A binder to this site on the Stenotrophomonas nitrite transporter has a mixed surface to deal with. Greasy leucine, valine and proline side chains lie between an acidic helix and a group of arginines, so covering them means accommodating charges of both signs.

Target sequence: MNIDLEKYLDVVWVSGGRQFPELDCYGVVNEVRRDLGLDPWDEYPGATRADLAELAEEAALQHAGSDLVEGAVAFCYQGSVVTHVAVLVEVEGRMCALECNDGRNVTVLPVARFECRFNRVEYYA

Starting nanobody: QLQLVESGGGLVQAGGSMRLSCAASRNIDYDYMGWHRQAPGKQRELVAKILLDVTRYADSVKGRFTISRDNTKNTVYLQMNSLKVEDTAVYYCAAYDADYLGDYWGQGTQVTVSS

Co-folded model of the target and the binder:
């Protein structure tokens, strides 16, 4: 595992959170990308879950579609609307989604199980 | 559908040790699992949780309790050492947000610590 999972179990979900340990679903994406040594995406300060559809449209103009690779960003759809984001991390040779949700904070799940929660998931890097 | 069955509870004297087991009905290698407890007249509280190899504990049990898992048996354990009377509670096994349909809970197992 290329990230310190113990660090991420200290994250507390905060709407619009961008600074560890207070992060939302998007804030955790950039925290993981920085820890992996990847370029973080734009922060979109002030954006919350209500803004994810617009955030995803802008990000898709700035980033290429991606295979399942570590650091890729998952855009998670319900119908035609992005309602959640996550970031990919490799755990013991298996690609997993690391995500942060209100109440649960950080969880990590194999991509196939993660994708079952949404109508569609698209990946960008 | 995930089912969780706790066992191993009972009566133990203060200072003693006890191990609780939580058998899962399917593979739980990547599931976020935990133990909670509820003492009489109190709210249910987290005791310990485990995700992969990473563990977290309530302050009241640090150094005395150990959560672990055996993925070949689809089982999570809670090893409880140096037990105190205040550890008396019903202990529940949990799987958090499993199958994306919410939390799954076992039926609970009673632990009673006598002085």
């Amino acid at each position: 595992m290329n990230i310190d999972l113990e660090k991420y179990l200290d994250v507390v979900w905060v709407s619009g959170g961008r600074q560890f340990p207070e992060l939302d679903c998007y804030g955790v994406v950039n925290e993981v990308r920085r820890d992996l040594g990847l370029d973080p995406w734009d922060e979109y300060p002030g954006a919350t879950r209500a803004d994810l559809a617009e955030l995803a449209e802008e990000a898709a103009l700035q980033h290429a579609g991606s295979d399942l690779v570590e650091g890729a960003v998952a855009f998670c759809y319900q119908g035609s609307v992005v309602t959640h984001v996550a970031v990919l991390v490799e755990v013991e040779g298996r690609m997993c989604a690391l995500e942060c949700n209100d109440g649960r904070n950080v969880t990590v799940l194999p991509v196939a199980r993660f994708e079952c929660r949404f109508n569609r998931v698209e990946y960008y890097a | 559908q995930l089912q969780l069955v706790e066992s191993g509870g009972g009566l133990v004297q203060a200072g003693g040790s006890m191990r609780l087991s939580c058998a899962a009905s399917r593979n739980i290698d990547y599931d976020y699992m935990g133990w909670h407890r509820q003492a009489p007249g109190k709210q249910r509280e987290l005791v310990a949780k485990i995700l992969l190899d990473v563990t977290r504990y309530a302050d009241s049990v640090k150094g005395r309790f150990t959560i672990s898992r055996d993925n070949t048996k689809n089982t999570v354990y809670l090893q409880m050492n140096s037990l105190k009377v205040e550890d008396t509670a019903v202990y529940y096994c949990a799987a958090y947000d499993a199958d994306y349909l919410g939390d799954y809970w076992g039926q609970g197992t009673q632990v009673t610590v006598s002085s």

Every structure and binding outcome here is computed, not measured. Numbering runs sequentially along each chain, and residues belong to the nanobody unless marked as the target's.

In the starting model, CDR1 sets Y30 against target C96 and P110, CDR2 covers the helix bearing target L5 and L9, and CDR3 reaches target R104, L109 and R117. Each variant builds on the running best, initially this design.

Does R56Y/Y96W retain, exceed or fall short of the starting design's binding?

Prediction: It falls short. R56 had hydrogen-bonded to the backbone of target E6 and formed a salt bridge with target D10, while Y96 had no steady partner. The variant cannot be placed reliably. Losing the salt bridge is a plausible cause, though neither swap is isolated.

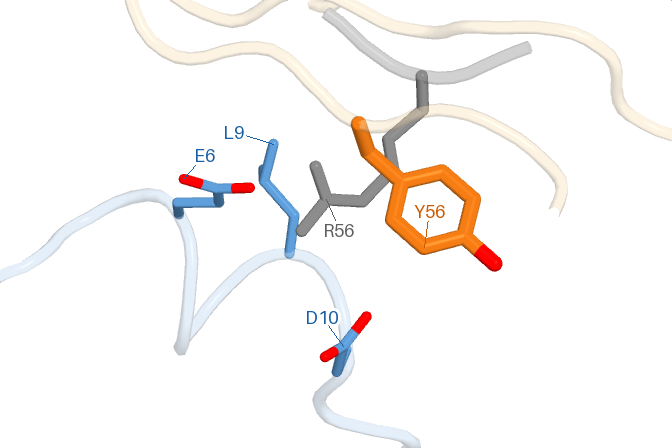
R56Y beside target E6, L9 and D10, with the old side chain gray, the new one orange and target residues blue. Dashes in these pictures mark polar contacts in a single prediction; the discussion ignores those that don't recur across predictions.

Is R26E/Y30R/Y100I likely to strengthen binding?

Prediction: No, it probably weakens it. R26E removes a positive charge near target R113, but the other swaps remove aromatic rings, Y30 from target R94, C96 and P110, and Y100 from target L109 and R117. No dependable pose emerges to show which matters.

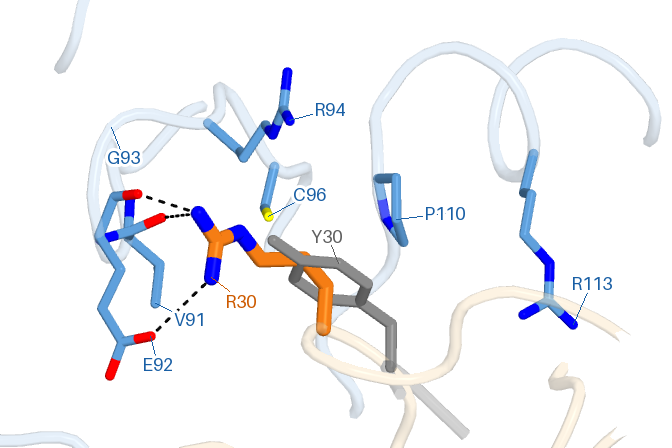
Y30R near target R94, C96, P110 and R113.

Should we expect D99Q/Y100R to leave binding intact, or change it?

Prediction: Change it, greatly for the better. D99 only grazed target R113, whereas Q99 lies against it and forms a hydrogen bond. R100 gives up the tyrosine's packing and sits near that same arginine, hardly an obvious benefit. Elsewhere, L51, L52 and Y96 pick up target T107, V108 and R104 respectively, while L51 leaves target L5, suggesting a resettled interface. Both swaps carry forward.

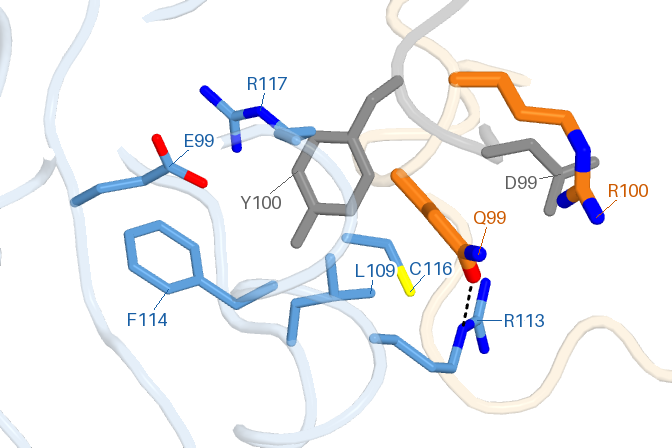
D99Q and Y100R with target L109, R113 and R117.

Does L51V match, beat or trail the running best?

Prediction: It trails by a wide margin. L51 in CDR2 had spanned target L9 and T107, and with valine the model finds no convincing arrangement. Valine is also hydrophobic, but it is shorter and branches nearer the backbone, so reach may matter here.

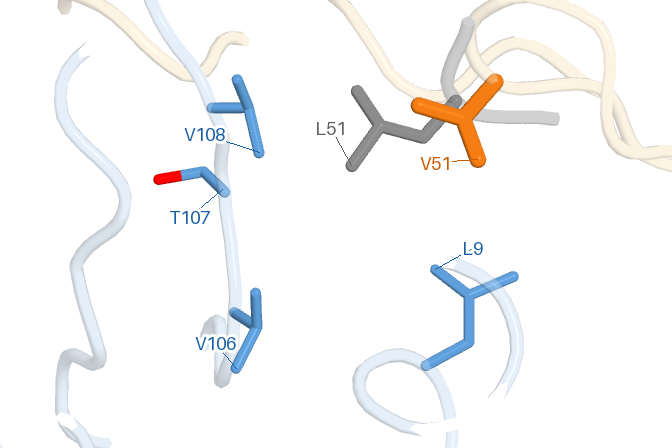
L51V among target L9, V106, T107 and V108.

Is D97G/A98F likely to tighten binding?

Prediction: No, it probably weakens it sharply. In the running best, D97 forms a salt bridge with target R113, while A98 touches target L109 and hydrogen-bonds through its backbone to target R117. The variant's placement is uncertain. Glycine deletes the charge, and phenylalanine may crowd this part of CDR3.

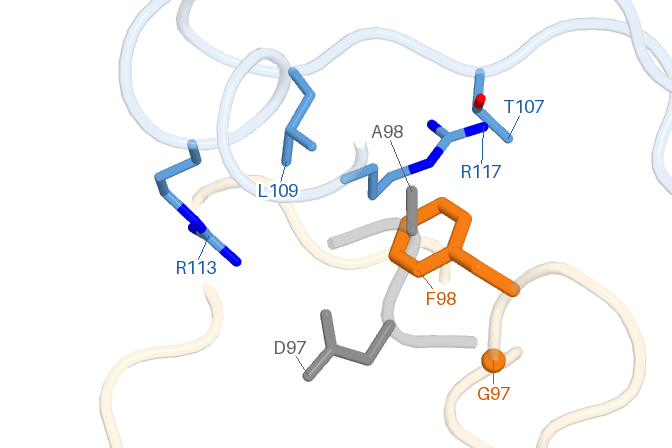
D97G/A98F laid onto the earlier design's pose, near target L109, R113 and R117.

Will D97Y/A98W/D103K preserve binding, or alter it?

Prediction: Alter it, much for the worse. D97 and D103 had paired with target R113 and R104. Both acids disappear, a large ring replaces alanine, and no trustworthy pose remains. A lysine facing target R104 could add repulsion.

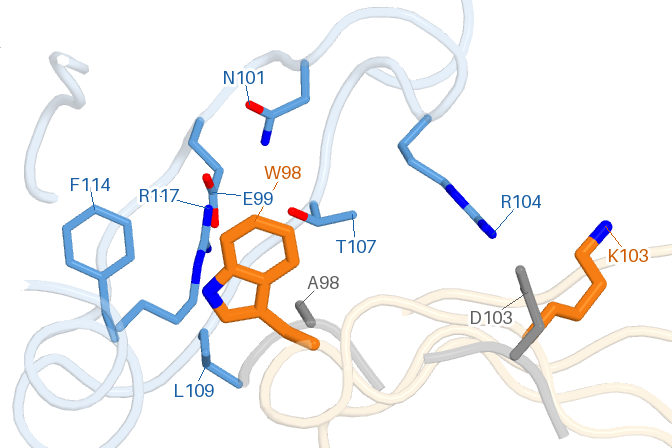
A98W and D103K overlaid on the earlier design's pose, with target R104, L109 and R117.

Does Y30M/L51K/R56F retain, exceed or fall short of the running best's binding?

Prediction: It falls far short. The swaps take the ring away from target C96 and P110, put a charge where leucine met target L9, and remove the arginine's salt bridges to target E6 and D10. Any of these might explain the poorly defined complex.

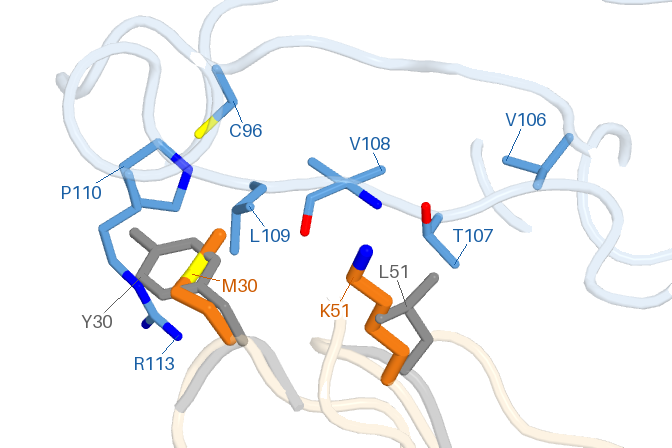
Y30M and L51K laid onto the earlier design's pose, near target C96, T107 and P110.

Is Y96H/D97R/D103T likely to improve binding?

Prediction: No, it probably weakens it severely. Y96 had rested on target R104 and T107, and the two acids had paired with target arginines. The model cannot settle on a pose, perhaps because a more positive CDR3 suits this basic patch poorly.

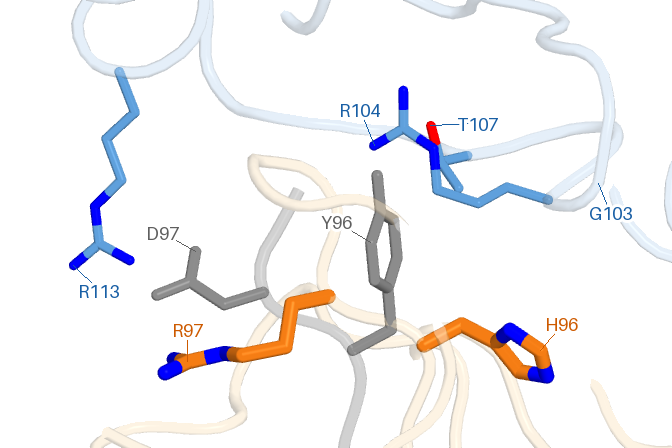
Y96H and D97R beside target R104, T107 and R113.

Should V54F/Y96W leave binding intact, or change it?

Prediction: Change it, for the worse. F54 touches the same target residues as valine, L5, E6 and L9, while W96 keeps target R104 but loses target T107. L51, L52 and R56 each shed some packing too, as though the added bulk props the surfaces apart.

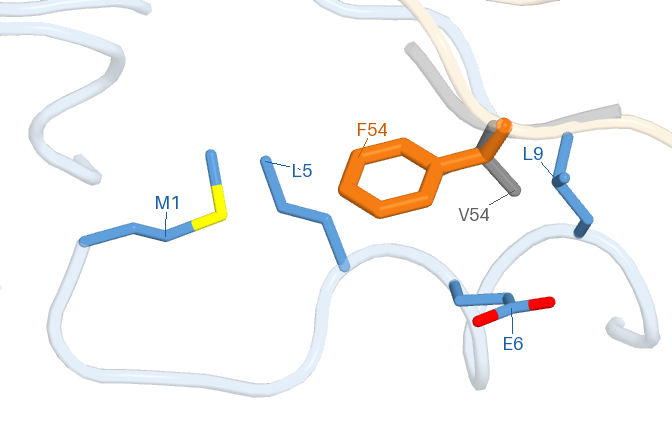
V54F with target M1, L5, E6 and L9.

Does Y30W equal, surpass or fall behind the running best?

Prediction: It falls behind. Tryptophan keeps target C96 and P110 and spreads onto target V91, V108, L109 and R113. Meanwhile, L51 loses target T107 and L52 loses target V108. The larger CDR1 ring may gain ground at CDR2's expense.

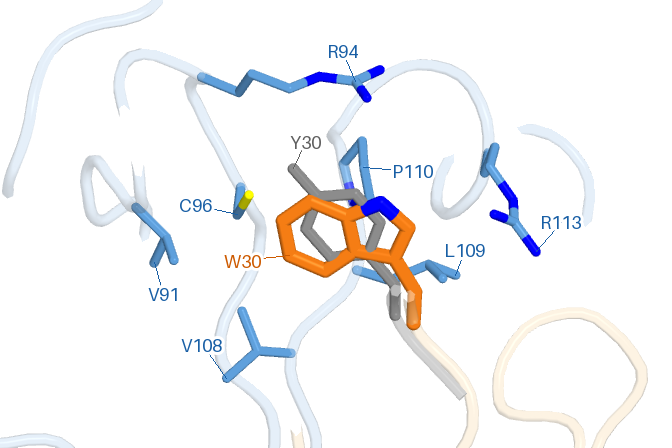
Y30W among target V91, C96, V108 and P110.

Is Y30W/A98Q likely to strengthen binding?

Prediction: No, it probably weakens it greatly. W30 again spreads out, and Q98 hydrogen-bonds to target T107 and the backbone of target V108. But the backbone bond from position 98 to target R117 goes, as does some packing by L51 and L52. New hydrogen bonds apparently cannot repay those losses.

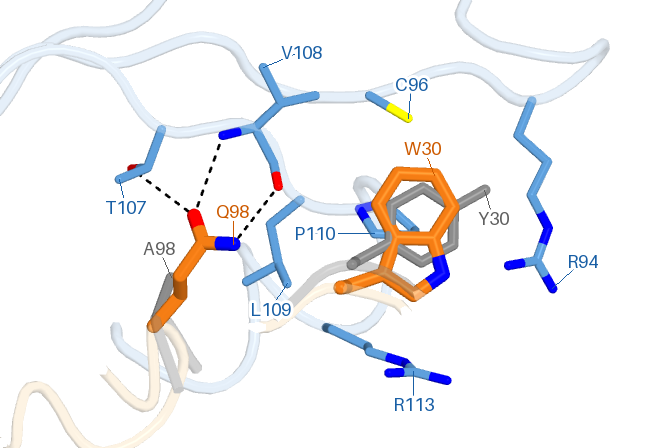
Y30W/A98Q with target C96, T107, V108 and L109.

Should we expect Y30F to preserve binding, or shift it?

Prediction: Preserve it. Phenylalanine covers target C96 and P110 just as tyrosine does, so the hydroxyl seems dispensable. L51 and R56 lose a little packing without evident cost. The running best keeps Y30.

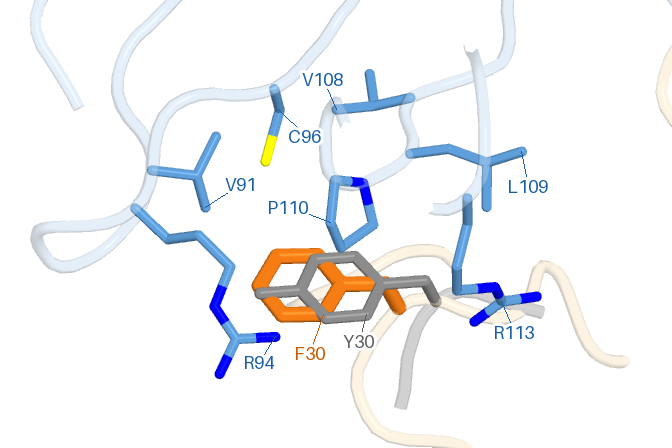
Y30F beside target R94, C96 and P110.

Does Q99D/L101P retain, exceed or fall short of the running best's binding?

Prediction: It falls far short. Q99 had hydrogen-bonded to target R113 and L101 had leaned on target R117, but the variant has no reliable placement. Aspartate may be too short despite its favorable charge, and proline may distort the loop.

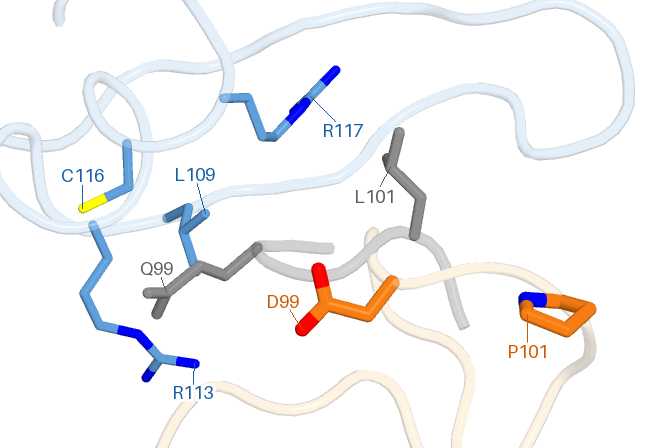
Q99D/L101P overlaid on the earlier design's pose, near target R113 and R117.

Is D103E likely to tighten binding?

Prediction: No, it probably weakens it substantially. The longer acid keeps the salt bridge to target R104, while L51 loses its packing against target T107 and Q99 against target R113. These modest changes do not readily explain so large a drop.

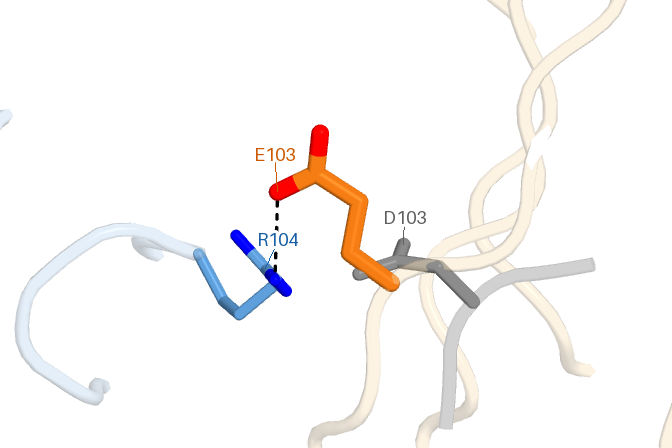
D103E beside target R104.

Will V54A leave binding intact, or change it?

Prediction: Change it, much for the better. Alanine still touches target L5, E6 and L9, while L51 regains target L5 and Y30 adds target L109. A smaller side chain plausibly lets CDR2 sit more snugly on the helix, consistent with the setback for the variant containing F54. A54 joins the running best.

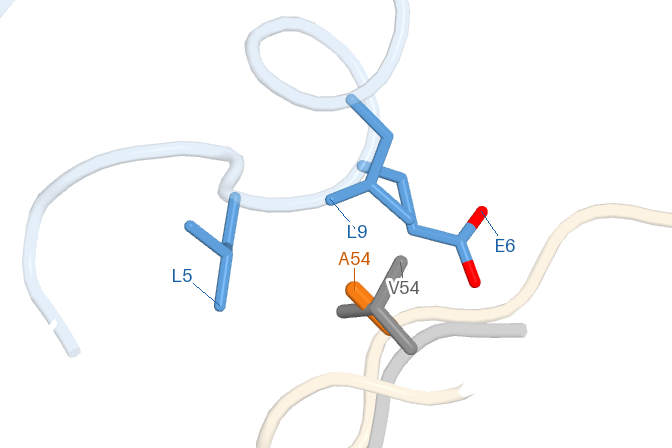
V54A against target L5, E6 and L9.

Does D53R/Y96E match, beat or trail this running best?

Prediction: It trails badly. R53 turns a like-charge encounter with target E92 into a salt bridge. E96 hydrogen-bonds to target N105 but abandons the ring's packing on target R104 and T107, and L51 also loses target T107. That lost packing may outweigh the gains, which include new contacts from Y32 and L101, but either swap could be responsible.

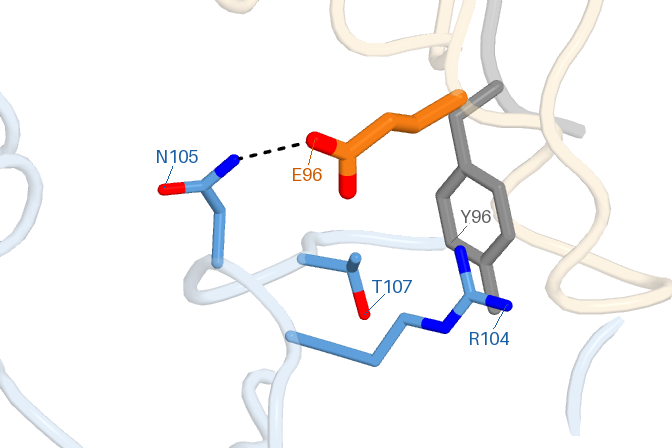
Y96E with target R104, N105 and T107.

Is Y30F likely to strengthen binding now that A54 is present?

Prediction: No, it is probably neutral. The ring keeps target C96, L109 and P110 and adds target R94. Again the hydroxyl appears to matter little, and the running best is unchanged.

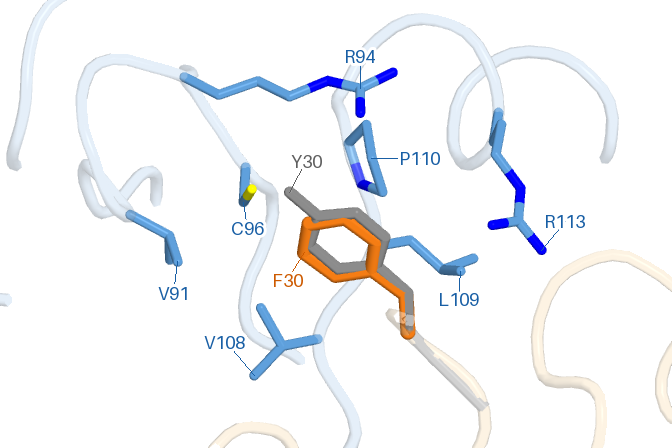
Y30F near target R94, C96, L109 and P110.

Should we expect Y30F/Q99E/L101Q to leave binding intact, or change it?

Prediction: Change it, for the better. E99 replaces the hydrogen bond to target R113 with a salt bridge and also lies against target L109. F30 adds target V108, and Q101 stays on target R117. Y32 and K49 engage target N105, although L51 leaves target L9. Glutamate may help by combining glutamine's reach with a complementary charge, but it is never tested alone. All three swaps carry forward.

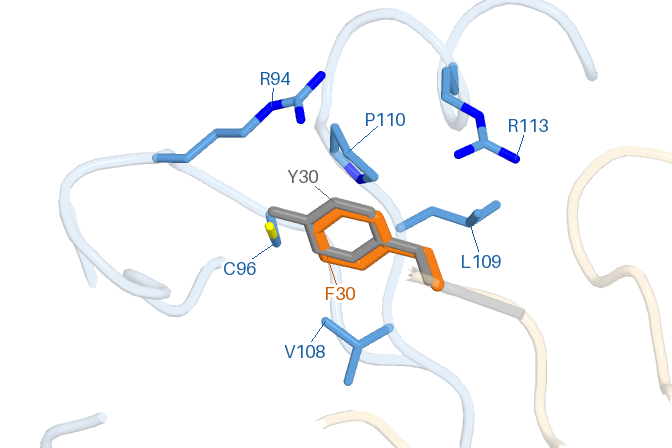
Y30F among target C96, V108, L109 and P110.

The best design overall is Y30F/V54A/D99E/Y100R/L101Q, predicted to bind far better than the start and with a confidently modelled interface.

Final sequence: QLQLVESGGGLVQAGGSMRLSCAASRNIDFDYMGWHRQAPGKQRELVAKILLDATRYADSVKGRFTISRDNTKNTVYLQMNSLKVEDTAVYYCAAYDAERQGDYWGQGTQVTVSS

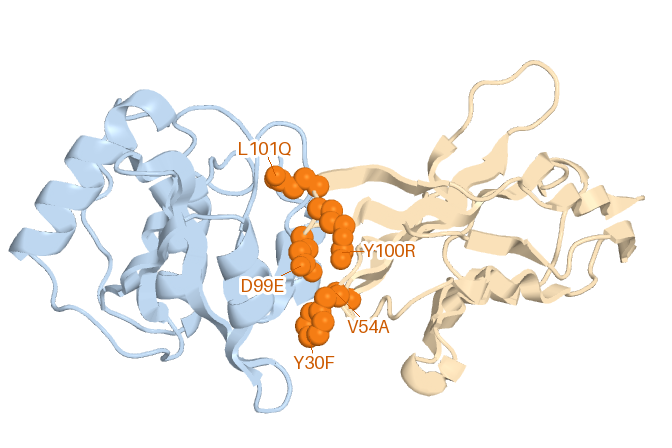
The final complex, with the target pale blue, the nanobody pale orange and side chains that differ from the start as orange spheres.

So what does this target want? Along its acidic helix, the predictions favor a small alanine at binder position 54 and keeping R56 to pair with target E6 and D10. They also favor keeping L51 and L52, which bridge from that helix to the target's strands. Over target C96 and P110, position 30 does equally well with phenylalanine or tyrosine.

Facing the target's arginines, the favored CDR3 has Y96 and D103 on target R104, a small A98 on target L109, and glutamate or glutamine at 99 to reach target R113. It also keeps D97. Most of this evidence comes from combined swaps, and R100 shows that a positive charge can be tolerated here.

The clearest things to avoid are valine at 51, tryptophan at 30 and glutamate at 103, each predicted to weaken binding alone. Variants that enlarge A98 or strip the acids from 97 and 103 also fare poorly. Across this site, the models favor side chains that let all three loops fit together over those that simply touch more of the target.